The target is a Cro/C1-type HTH DNA-binding domain-containing protein from Paenibacillus.

Target sequence: MLKIKIKLKEAMKSRGITQMQLKEMSGVRQAAISELCRNDRVEVNLHMLEKISDALNISDISELLQFEEDKKDSL

Starting antibody Fv, with heavy (HC) and light (LC) chains each numbered sequentially: VH: EVQLVQSGAEVKKPGESLKISCKGSGYSFDLNYVGWVRQMPGKGLEWMGMIIPNTGFTRYSPSFQGQVTISADKSITTAYLQWSSLKASDTAMYYCARVIYYKRSWTLDPWGQGTLVTVSS VL: DIVMTQTPLSSPVTLGQPASISCRSSQSLRFSEDNNKLSWLQQRPGQPPRLLIYKGSNRFSGVPDRFSGSGAGTDFTLKISRVEAEDVGVYYCMQTLTEPLTFGGGTKVEIK

Folding the sequences together gives this model.
Amino acid sequence: MLKIKIKLKEAMKSRGITQMQLKEMSGVRQAAISELCRNDRVEVNLHMLEKISDALNISDISELLQFEEDKKDSL
Amino acid sequence: EVQLVQSGAEVKKPGESLKISCKGSGYSFDLNYVGWVRQMPGKGLEWMGMIIPNTGFTRYSPSFQGQVTISADKSITTAYLQWSSLKASDTAMYYCARVIYYKRSWTLDPWGQGTLVTVSS
Amino acid sequence: DIVMTQTPLSSPVTLGQPASISCRSSQSLRFSEDNNKLSWLQQRPGQPPRLLIYKGSNRFSGVPDRFSGSGAGTDFTLKISRVEAEDVGVYYCMQTLTEPLTFGGGTKVEIK
């Protein structure tokens, strides 16, 4: 079963950018960044994603929002 | 004041190794990638890749992946560009530049003075 | 990779007259309505490049107001309202929308 996942942690890792740096770059609160990295949110603010995308130089939203297979089913 | 100072010009033979440096001063911790740009004689600019000196995270242009190594020593905020075996086609000016996020834009500023690498038999 | 095409290749200009340099990208550089990921660089003879314009139209700190950038999407223009002797050099557009970063082929501005 596919689930929608927020891939912010992966996008930050591939760019070498910390949560504190992203907070300063994007203006998004660090707590919100942490929640997005853990996929702790059911709802997402579009303006927040736009600010994060601008700061990370992401022009393809599929880098941040992806379908992911349930890991319990995959192995 | 932010400055990037590169190592001096190099004259090499094909097959030799080389490591050139880019030392930053006035360097802030935040958003401090170091990028490398090649300019072949009489030609334009080519992006090679970049590194964050403090973490060692690197990203290469596909054209340069496996052709060069970008590294850093975070203790002295110095980035390096190195070849294990130079070719005559590596003759070029090599610039480092600070990659920064400035007013909602990624930009390259400042640039180092350049390191001329000449590879000839 | 995003291909950046500059015209003209050479722009000989009479001192005090305007110069105009065009840059076209193979795909839109517009991230948002006011954020086009296009920069202009100046490389004077024997010197490293320096940043002139970012986001298509914003002058970088210390850049004289005779330099202006315009355009959006795939078509961008750098203008020098009155060319001075110190403006001789090669001008490059650079896109920062996606990696690898790519540059135009350059436009040489010279005094005739």

Structures and outcomes here are computed rather than measured, with each effect drawn from a comparison of predicted interfaces.

## Round 1: LC 31 and 99

Compared with the starting design, the binder carrying LC F31->W and LC E99->T shows a gain in predicted affinity. In CDR-L1, the larger ring keeps its contact with target D54 and trades S53 for E50 and K51. In CDR-L3, the glutamate has no steady partner, while threonine grazes target N57 and S59.

The pose also shifts. HC T55 engages target S14, HC I52 moves from target G16 to R15, HC Y33 loses its hydrogen bond to the target R15 backbone, and HC R104 loses its salt bridge with target D54. Neither replacement can take sole credit. Both enter the parent, the best design so far, on which each new round builds.

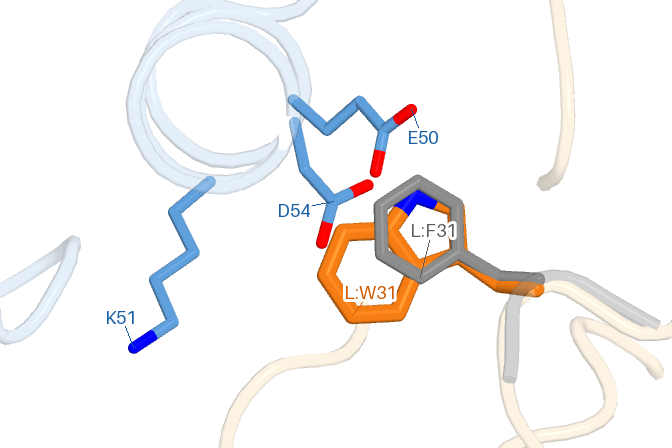
LC F31->W with the old binder laid onto the new pose, showing the old side chain in gray, the new in orange, and target E50, K51 and D54 in blue. Throughout, dashed lines are the polar contacts of just the one model drawn; the description keeps to bonds found in a majority of the models.

## Round 2: HC 106 and LC 37

Combining HC W106->F with LC K37->T appears to impair predicted binding severely. In the parent, the CDR-H3 tryptophan hydrogen-bonds to the target D54 backbone and rests against N57, while the CDR-L1 lysine forms a salt bridge with D54. The variant cannot be placed reliably. Phenylalanine lacks the ring NH and threonine lacks the charge, so either loss could be responsible.

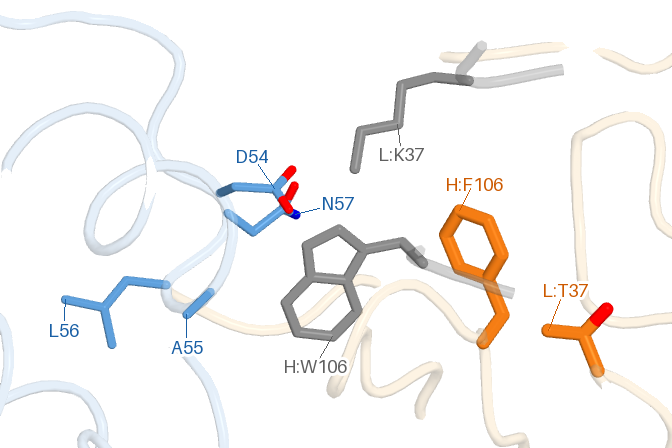
HC W106->F and LC K37->T with target D54, A55, L56 and N57.

## Round 3: HC 104

HC R104->E gives a predicted affinity gain. This CDR-H3 arginine donates a hydrogen bond to the backbone of target M25, whereas glutamate only brushes target D54. Losing a bond and bringing two acids near each other would not normally help, so the contacts do not explain the result. HC E104 joins the parent.

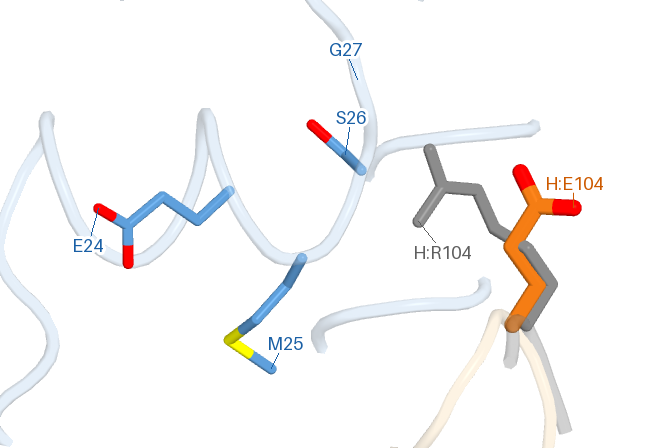
HC R104->E with target E24, M25, S26 and G27.

## Round 4: HC 55 and 101

The binder bearing HC T55->S and HC Y101->W is predicted to underperform the parent. The CDR-H2 threonine lies against target S14 and R15 and hydrogen-bonds to the S14 backbone; serine has only a faint contact with target M25. The CDR-H3 tyrosine covers target M25, D54 and A55 and hydrogen-bonds to D54. Tryptophan instead meets target S14, R15 and N57, bonding to N57 through its own backbone. LC T98 also loses its bond to target S59. The new contacts apparently do not make up for the old.

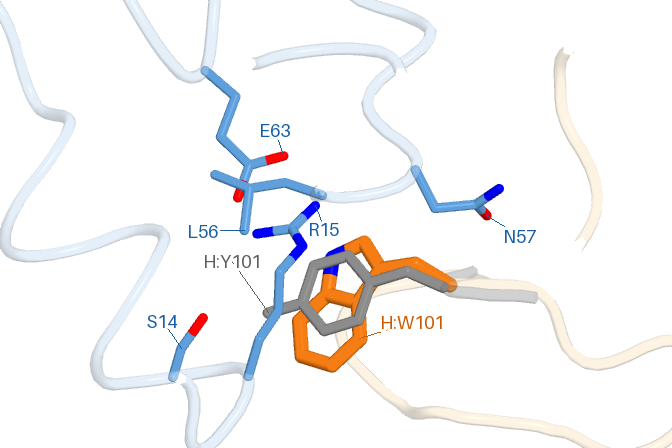
HC Y101->W with target S14, R15, L56, N57 and E63, the old binder laid onto the new pose.

## Round 5: HC 31

For the HC L31->I variant, predicted affinity stays about level with the parent's. Leucine in this CDR-H1 position touches target Q21 and M25, while isoleucine, which branches closer to the backbone, keeps only Q21. This particular M25 contact therefore seems dispensable. The parent retains leucine.

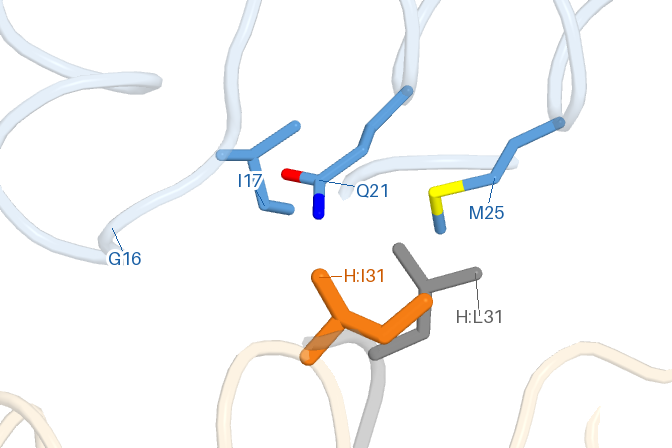
HC L31->I with target G16, I17, Q21 and M25.

## Round 6: LC 31 and 98

Take the variant with LC W31->R and LC T98->R: it is predicted to bind far worse. At LC 31, ring packing against target E50 and D54 gives way to packing against S53 and D54, a salt bridge with D54, and hydrogen bonds to the S53 and I58 backbones. At LC 98 in CDR-L3, threonine's hydrogen bond to target S59 is lost, and arginine merely skims N57 and S59. An added salt bridge does not guarantee a better interface.

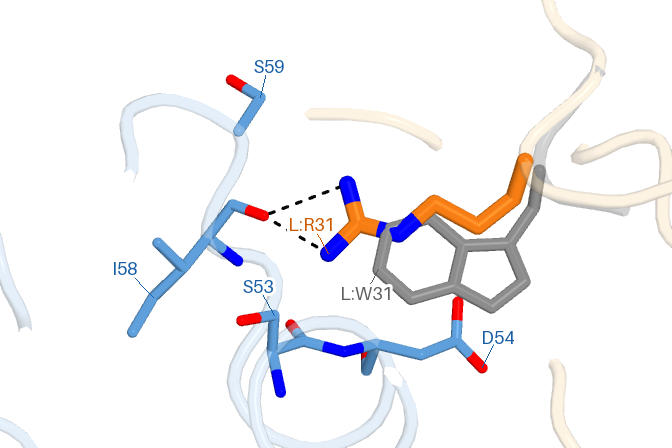
LC W31->R with target S53, D54, I58 and S59, the old binder laid onto the new pose.

## Round 7: HC 101 and LC 31

Compared with the parent, the binder carrying HC Y101->V and LC W31->Y shows a large loss of predicted affinity. No dependable pose emerges. Valine has neither the ring that covers target M25, D54 and A55 nor a hydroxyl for D54, which is a plausible cause. The smaller ring at LC 31, where the parent meets target E50 and D54, may also contribute.

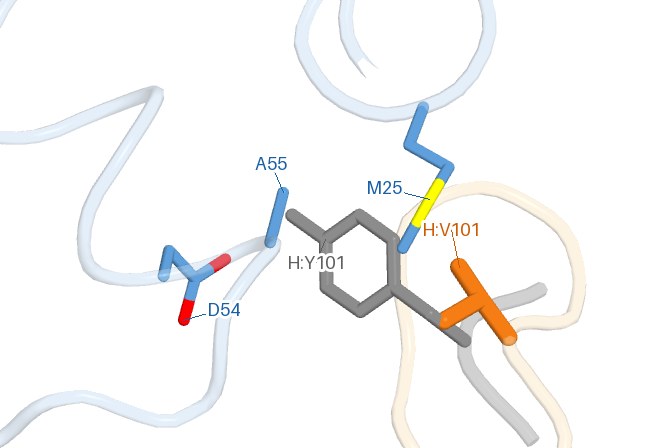
HC Y101->V with target M25, D54 and A55, the variant laid onto the parent's pose.

## Round 8: HC 30 and 50

Together, HC D30->Q and HC M50->L appear to weaken modelled binding greatly. The CDR-H1 aspartate hydrogen-bonds to target Q21, whereas glutamine only grazes target D54. In CDR-H2, methionine lightly touches target N57, and leucine finds no lasting contact. The binder adopts a different pose, so the loss may reflect more than these local changes.

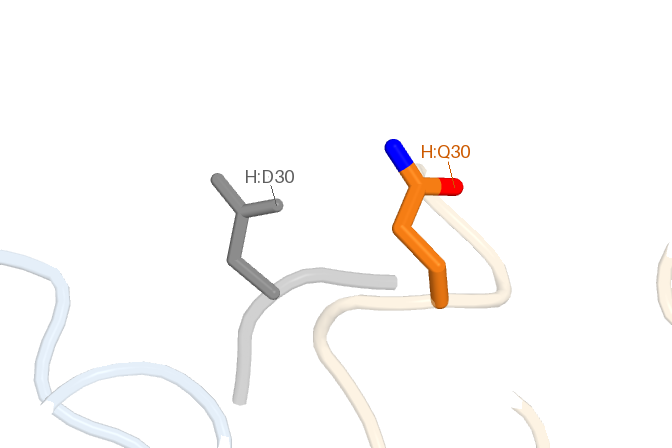
HC D30->Q with the old binder laid onto the new pose and no target residue close enough to draw.

## Round 9: HC 55 and 59

HC T55->D with HC R59->M gives a large predicted affinity loss. In the parent's CDR-H2, threonine holds target S14 and R15, while arginine bonds to the target N57 backbone and pairs with E63. The variant's placement is uncertain. Methionine removes a positive charge close to target R15, but any relief is probably outweighed by losing arginine's polar contacts, threonine's fit, or both.

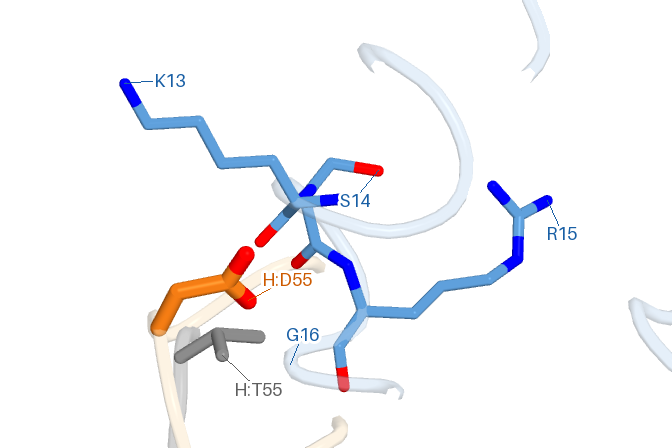
HC T55->D with target K13, S14, R15 and G16, the variant laid onto the parent's pose.

## Round 10: HC 101 and LC 31

The binder bearing HC Y101->L and LC W31->Y is predicted to fall far short of the parent. Both parent rings lean on target D54, and the variant has no trustworthy pose. Leucine is larger than valine but still offers no flat face or side-chain hydrogen bond. Because LC W31->Y is also present in round 7, the two positions cannot be separated.

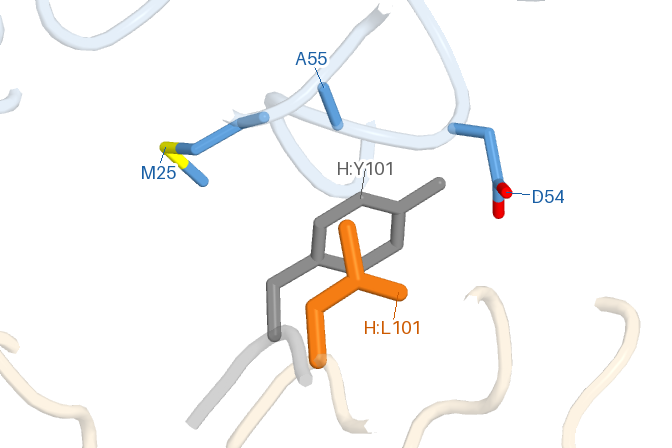
HC Y101->L with target M25, D54 and A55.

## Round 11: HC 101

For the HC Y101->P variant, predicted affinity falls steeply. The complex is too uncertain to assign new contacts, but here the loss belongs to one position. Proline removes the ring and hydroxyl that serve target M25, D54 and A55. It also restricts the backbone, so it may distort CDR-H3.

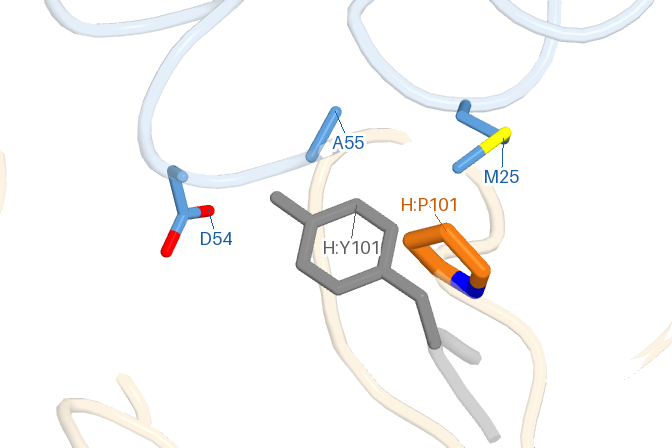
HC Y101->P with target M25, D54 and A55.

## Round 12: HC 55 and 104

Take the variant with HC T55->Q and HC E104->Y: it is expected to bind much worse. It settles into no convincing pose. Glutamine may be too long for threonine's place beside target S14 and R15, and tyrosine adds bulk where glutamate scarcely reaches target D54. Serine, aspartate and glutamine at HC 55 all accompany losses, though always alongside another replacement.

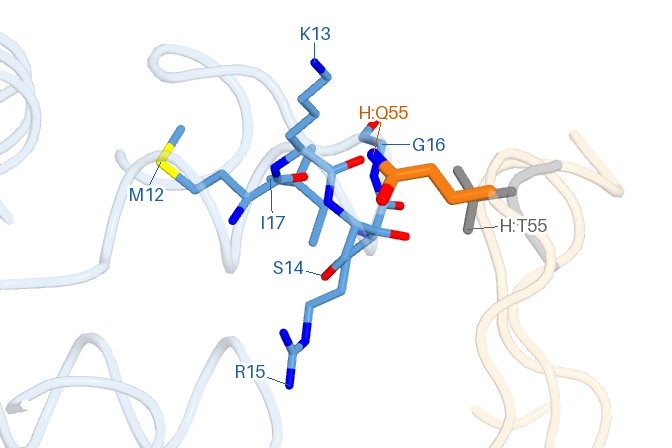
HC T55->Q with target M12 through I17, the variant laid onto the parent's pose.

## Round 13: LC 31

Compared with the parent, the binder carrying LC W31->D shows a sharp loss of computed affinity. Tryptophan lies against target E50 and D54, both acidic. Without a reliable variant structure the reason is an inference: aspartate removes a broad packing surface and brings negative charge to an already negative patch.

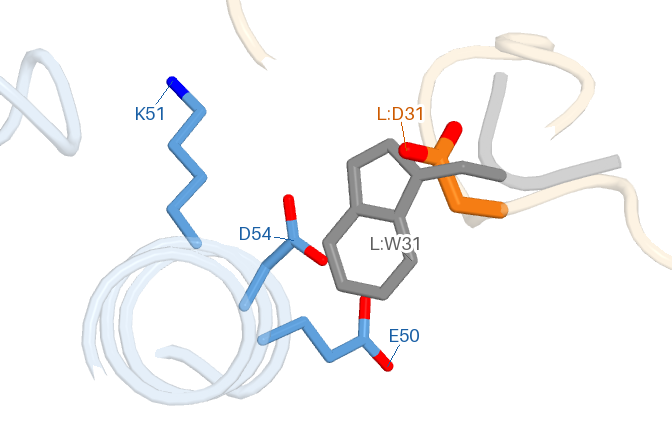
LC W31->D with target E50, K51 and D54.

## Round 14: HC 33

HC Y33->F appears to impair predicted binding greatly. This CDR-H1 tyrosine makes only glancing contact with target R15, L56 and N57, yet removing its hydroxyl leaves the binder without a well-defined pose. The hydroxyl seems to matter, although the parent's contacts do not show why.

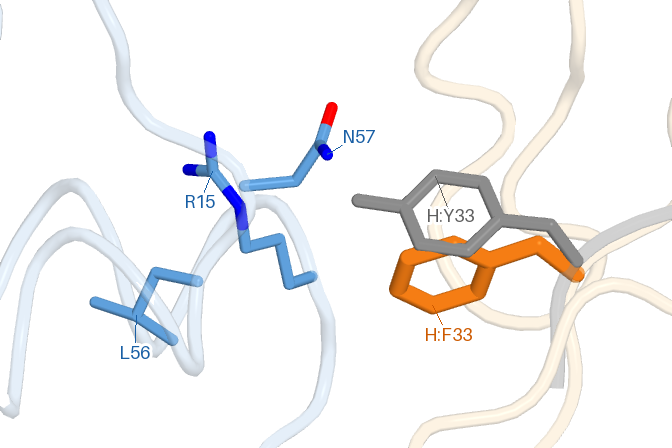
HC Y33->F with target R15, L56 and N57, the variant laid onto the parent's pose.

## Round 15: HC 52

HC I52->T gives a large predicted affinity loss. In CDR-H2, isoleucine rests against target R15, and the variant cannot be positioned with confidence. Arginine has a hydrocarbon stem as well as a charged tip, so it can suit a nonpolar neighbour. The smaller, more polar threonine probably supplies too little of that packing.

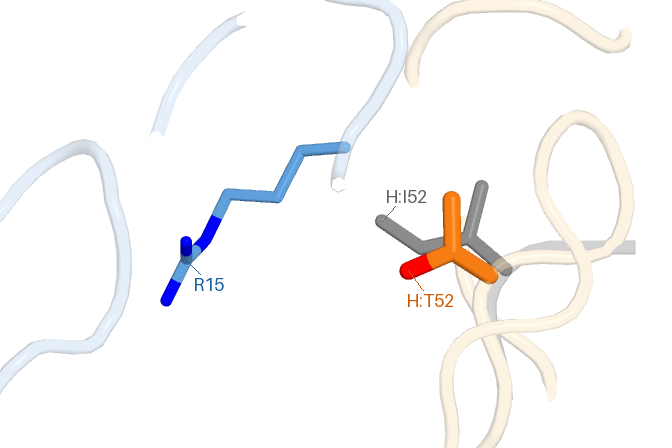
HC I52->T with target R15, the variant laid onto the parent's pose.

## Round 16: LC 31 and 101

The binder bearing LC W31->F and LC L101->Y is predicted to outperform the parent by a wide margin. Phenylalanine, the starting residue at LC 31, covers target E50 and D54 as tryptophan does. In CDR-L3, leucine has no steady contact, whereas tyrosine hydrogen-bonds to target N57. HC Y33 now also packs against that asparagine, and the LC T99 backbone bonds to target S59.

A closer fit around target N57 is a plausible explanation, although neither replacement is tested alone. Both pass into the parent.

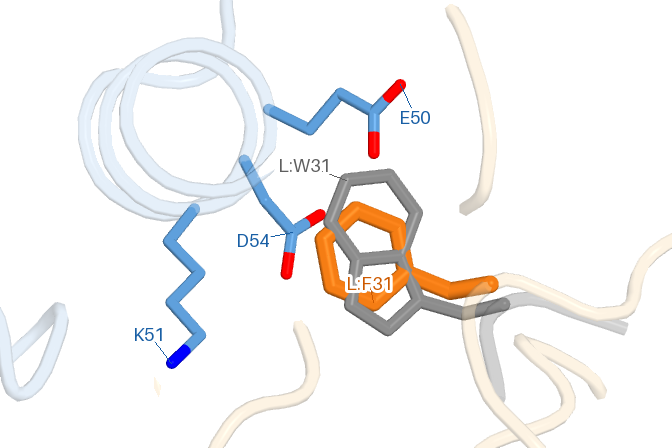
LC W31->F with target E50, K51 and D54.

## Round 17: HC 31 and 57

For the variant with HC L31->I and HC F57->Y, predicted affinity stays roughly level. Leucine touches target I17, Q21 and M25, and isoleucine keeps only I17. In CDR-H2, tyrosine preserves phenylalanine's packing against target S14 and R15 and adds hydrogen bonds to R15 and E63. Meanwhile, HC W106 gains contact with target M25, and HC R59 loses its salt bridge with target E63. Gains and losses seem to cancel, and the parent is unchanged.

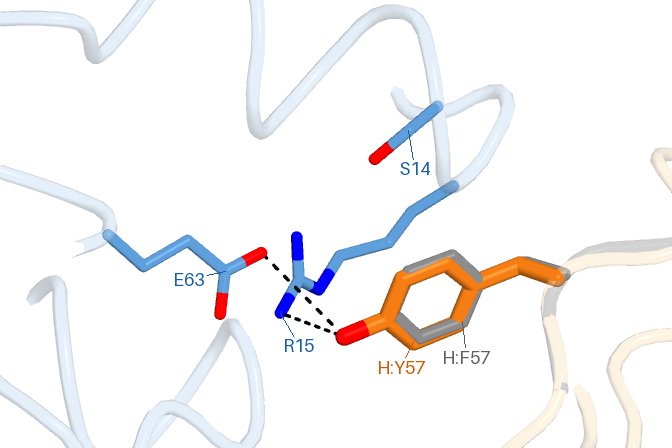
HC F57->Y with target S14, R15 and E63.

## Round 18: HC 31 and 57

Take the variant with HC L31->I and HC F57->K: it is predicted to bind worse. Isoleucine retains only a trace of contact with target Q21. Lysine gives up the ring packing and pairs with target E63, but sits near the positive R15. HC R59 loses target E63 while gaining a hydrogen bond to N57, and LC T98 and T99 lose their bonds to target S59. Only HC 57 differs from round 17, which suggests that a ring suits this site better than a positive charge.

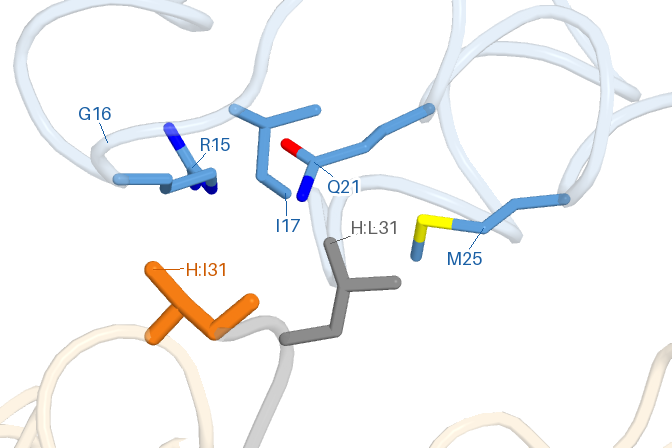
HC L31->I with target R15, G16, I17, Q21 and M25.

## What the target wants

The highest-ranked design comes from round 16 and is predicted to bind far better than the start, from which it differs by HC R104->E, LC E99->T and LC L101->Y.

Its sequence: VH: EVQLVQSGAEVKKPGESLKISCKGSGYSFDLNYVGWVRQMPGKGLEWMGMIIPNTGFTRYSPSFQGQVTISADKSITTAYLQWSSLKASDTAMYYCARVIYYKESWTLDPWGQGTLVTVSS VL: DIVMTQTPLSSPVTLGQPASISCRSSQSLRFSEDNNKLSWLQQRPGQPPRLLIYKGSNRFSGVPDRFSGSGAGTDFTLKISRVEAEDVGVYYCMQTLTTPYTFGGGTKVEIK

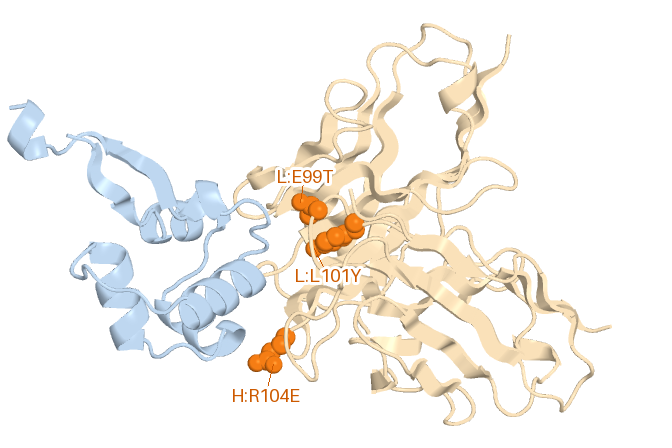
The whole final complex, with the target in pale blue, the binder in pale orange and side chains that differ from the start as orange spheres.

Around target D54, the predictions favor aromatic packing combined with polar partners: tyrosine at HC 101, tryptophan at HC 106, phenylalanine or tryptophan at LC 31, and lysine at LC 37. At the target loop carrying N57 and S59, they favor tyrosines at HC 33 and LC 101, with threonines at LC 98 and 99.

At target S14 and R15, the preferred set is a nonpolar isoleucine at HC 52, threonine at HC 55 and an aromatic ring at HC 57, with HC R59 reaching target N57 and E63. HC 31 accepts leucine or isoleucine, and HC 104 does better with glutamate than arginine despite making little contact.

The clearest things to avoid, each predicted from a single replacement, are aspartate at LC 31, proline at HC 101, threonine at HC 52 and loss of the HC Y33 hydroxyl. Lysine at HC 57 is also disfavored. Most other preferences rest on paired replacements and modelled contacts, so they are less certain.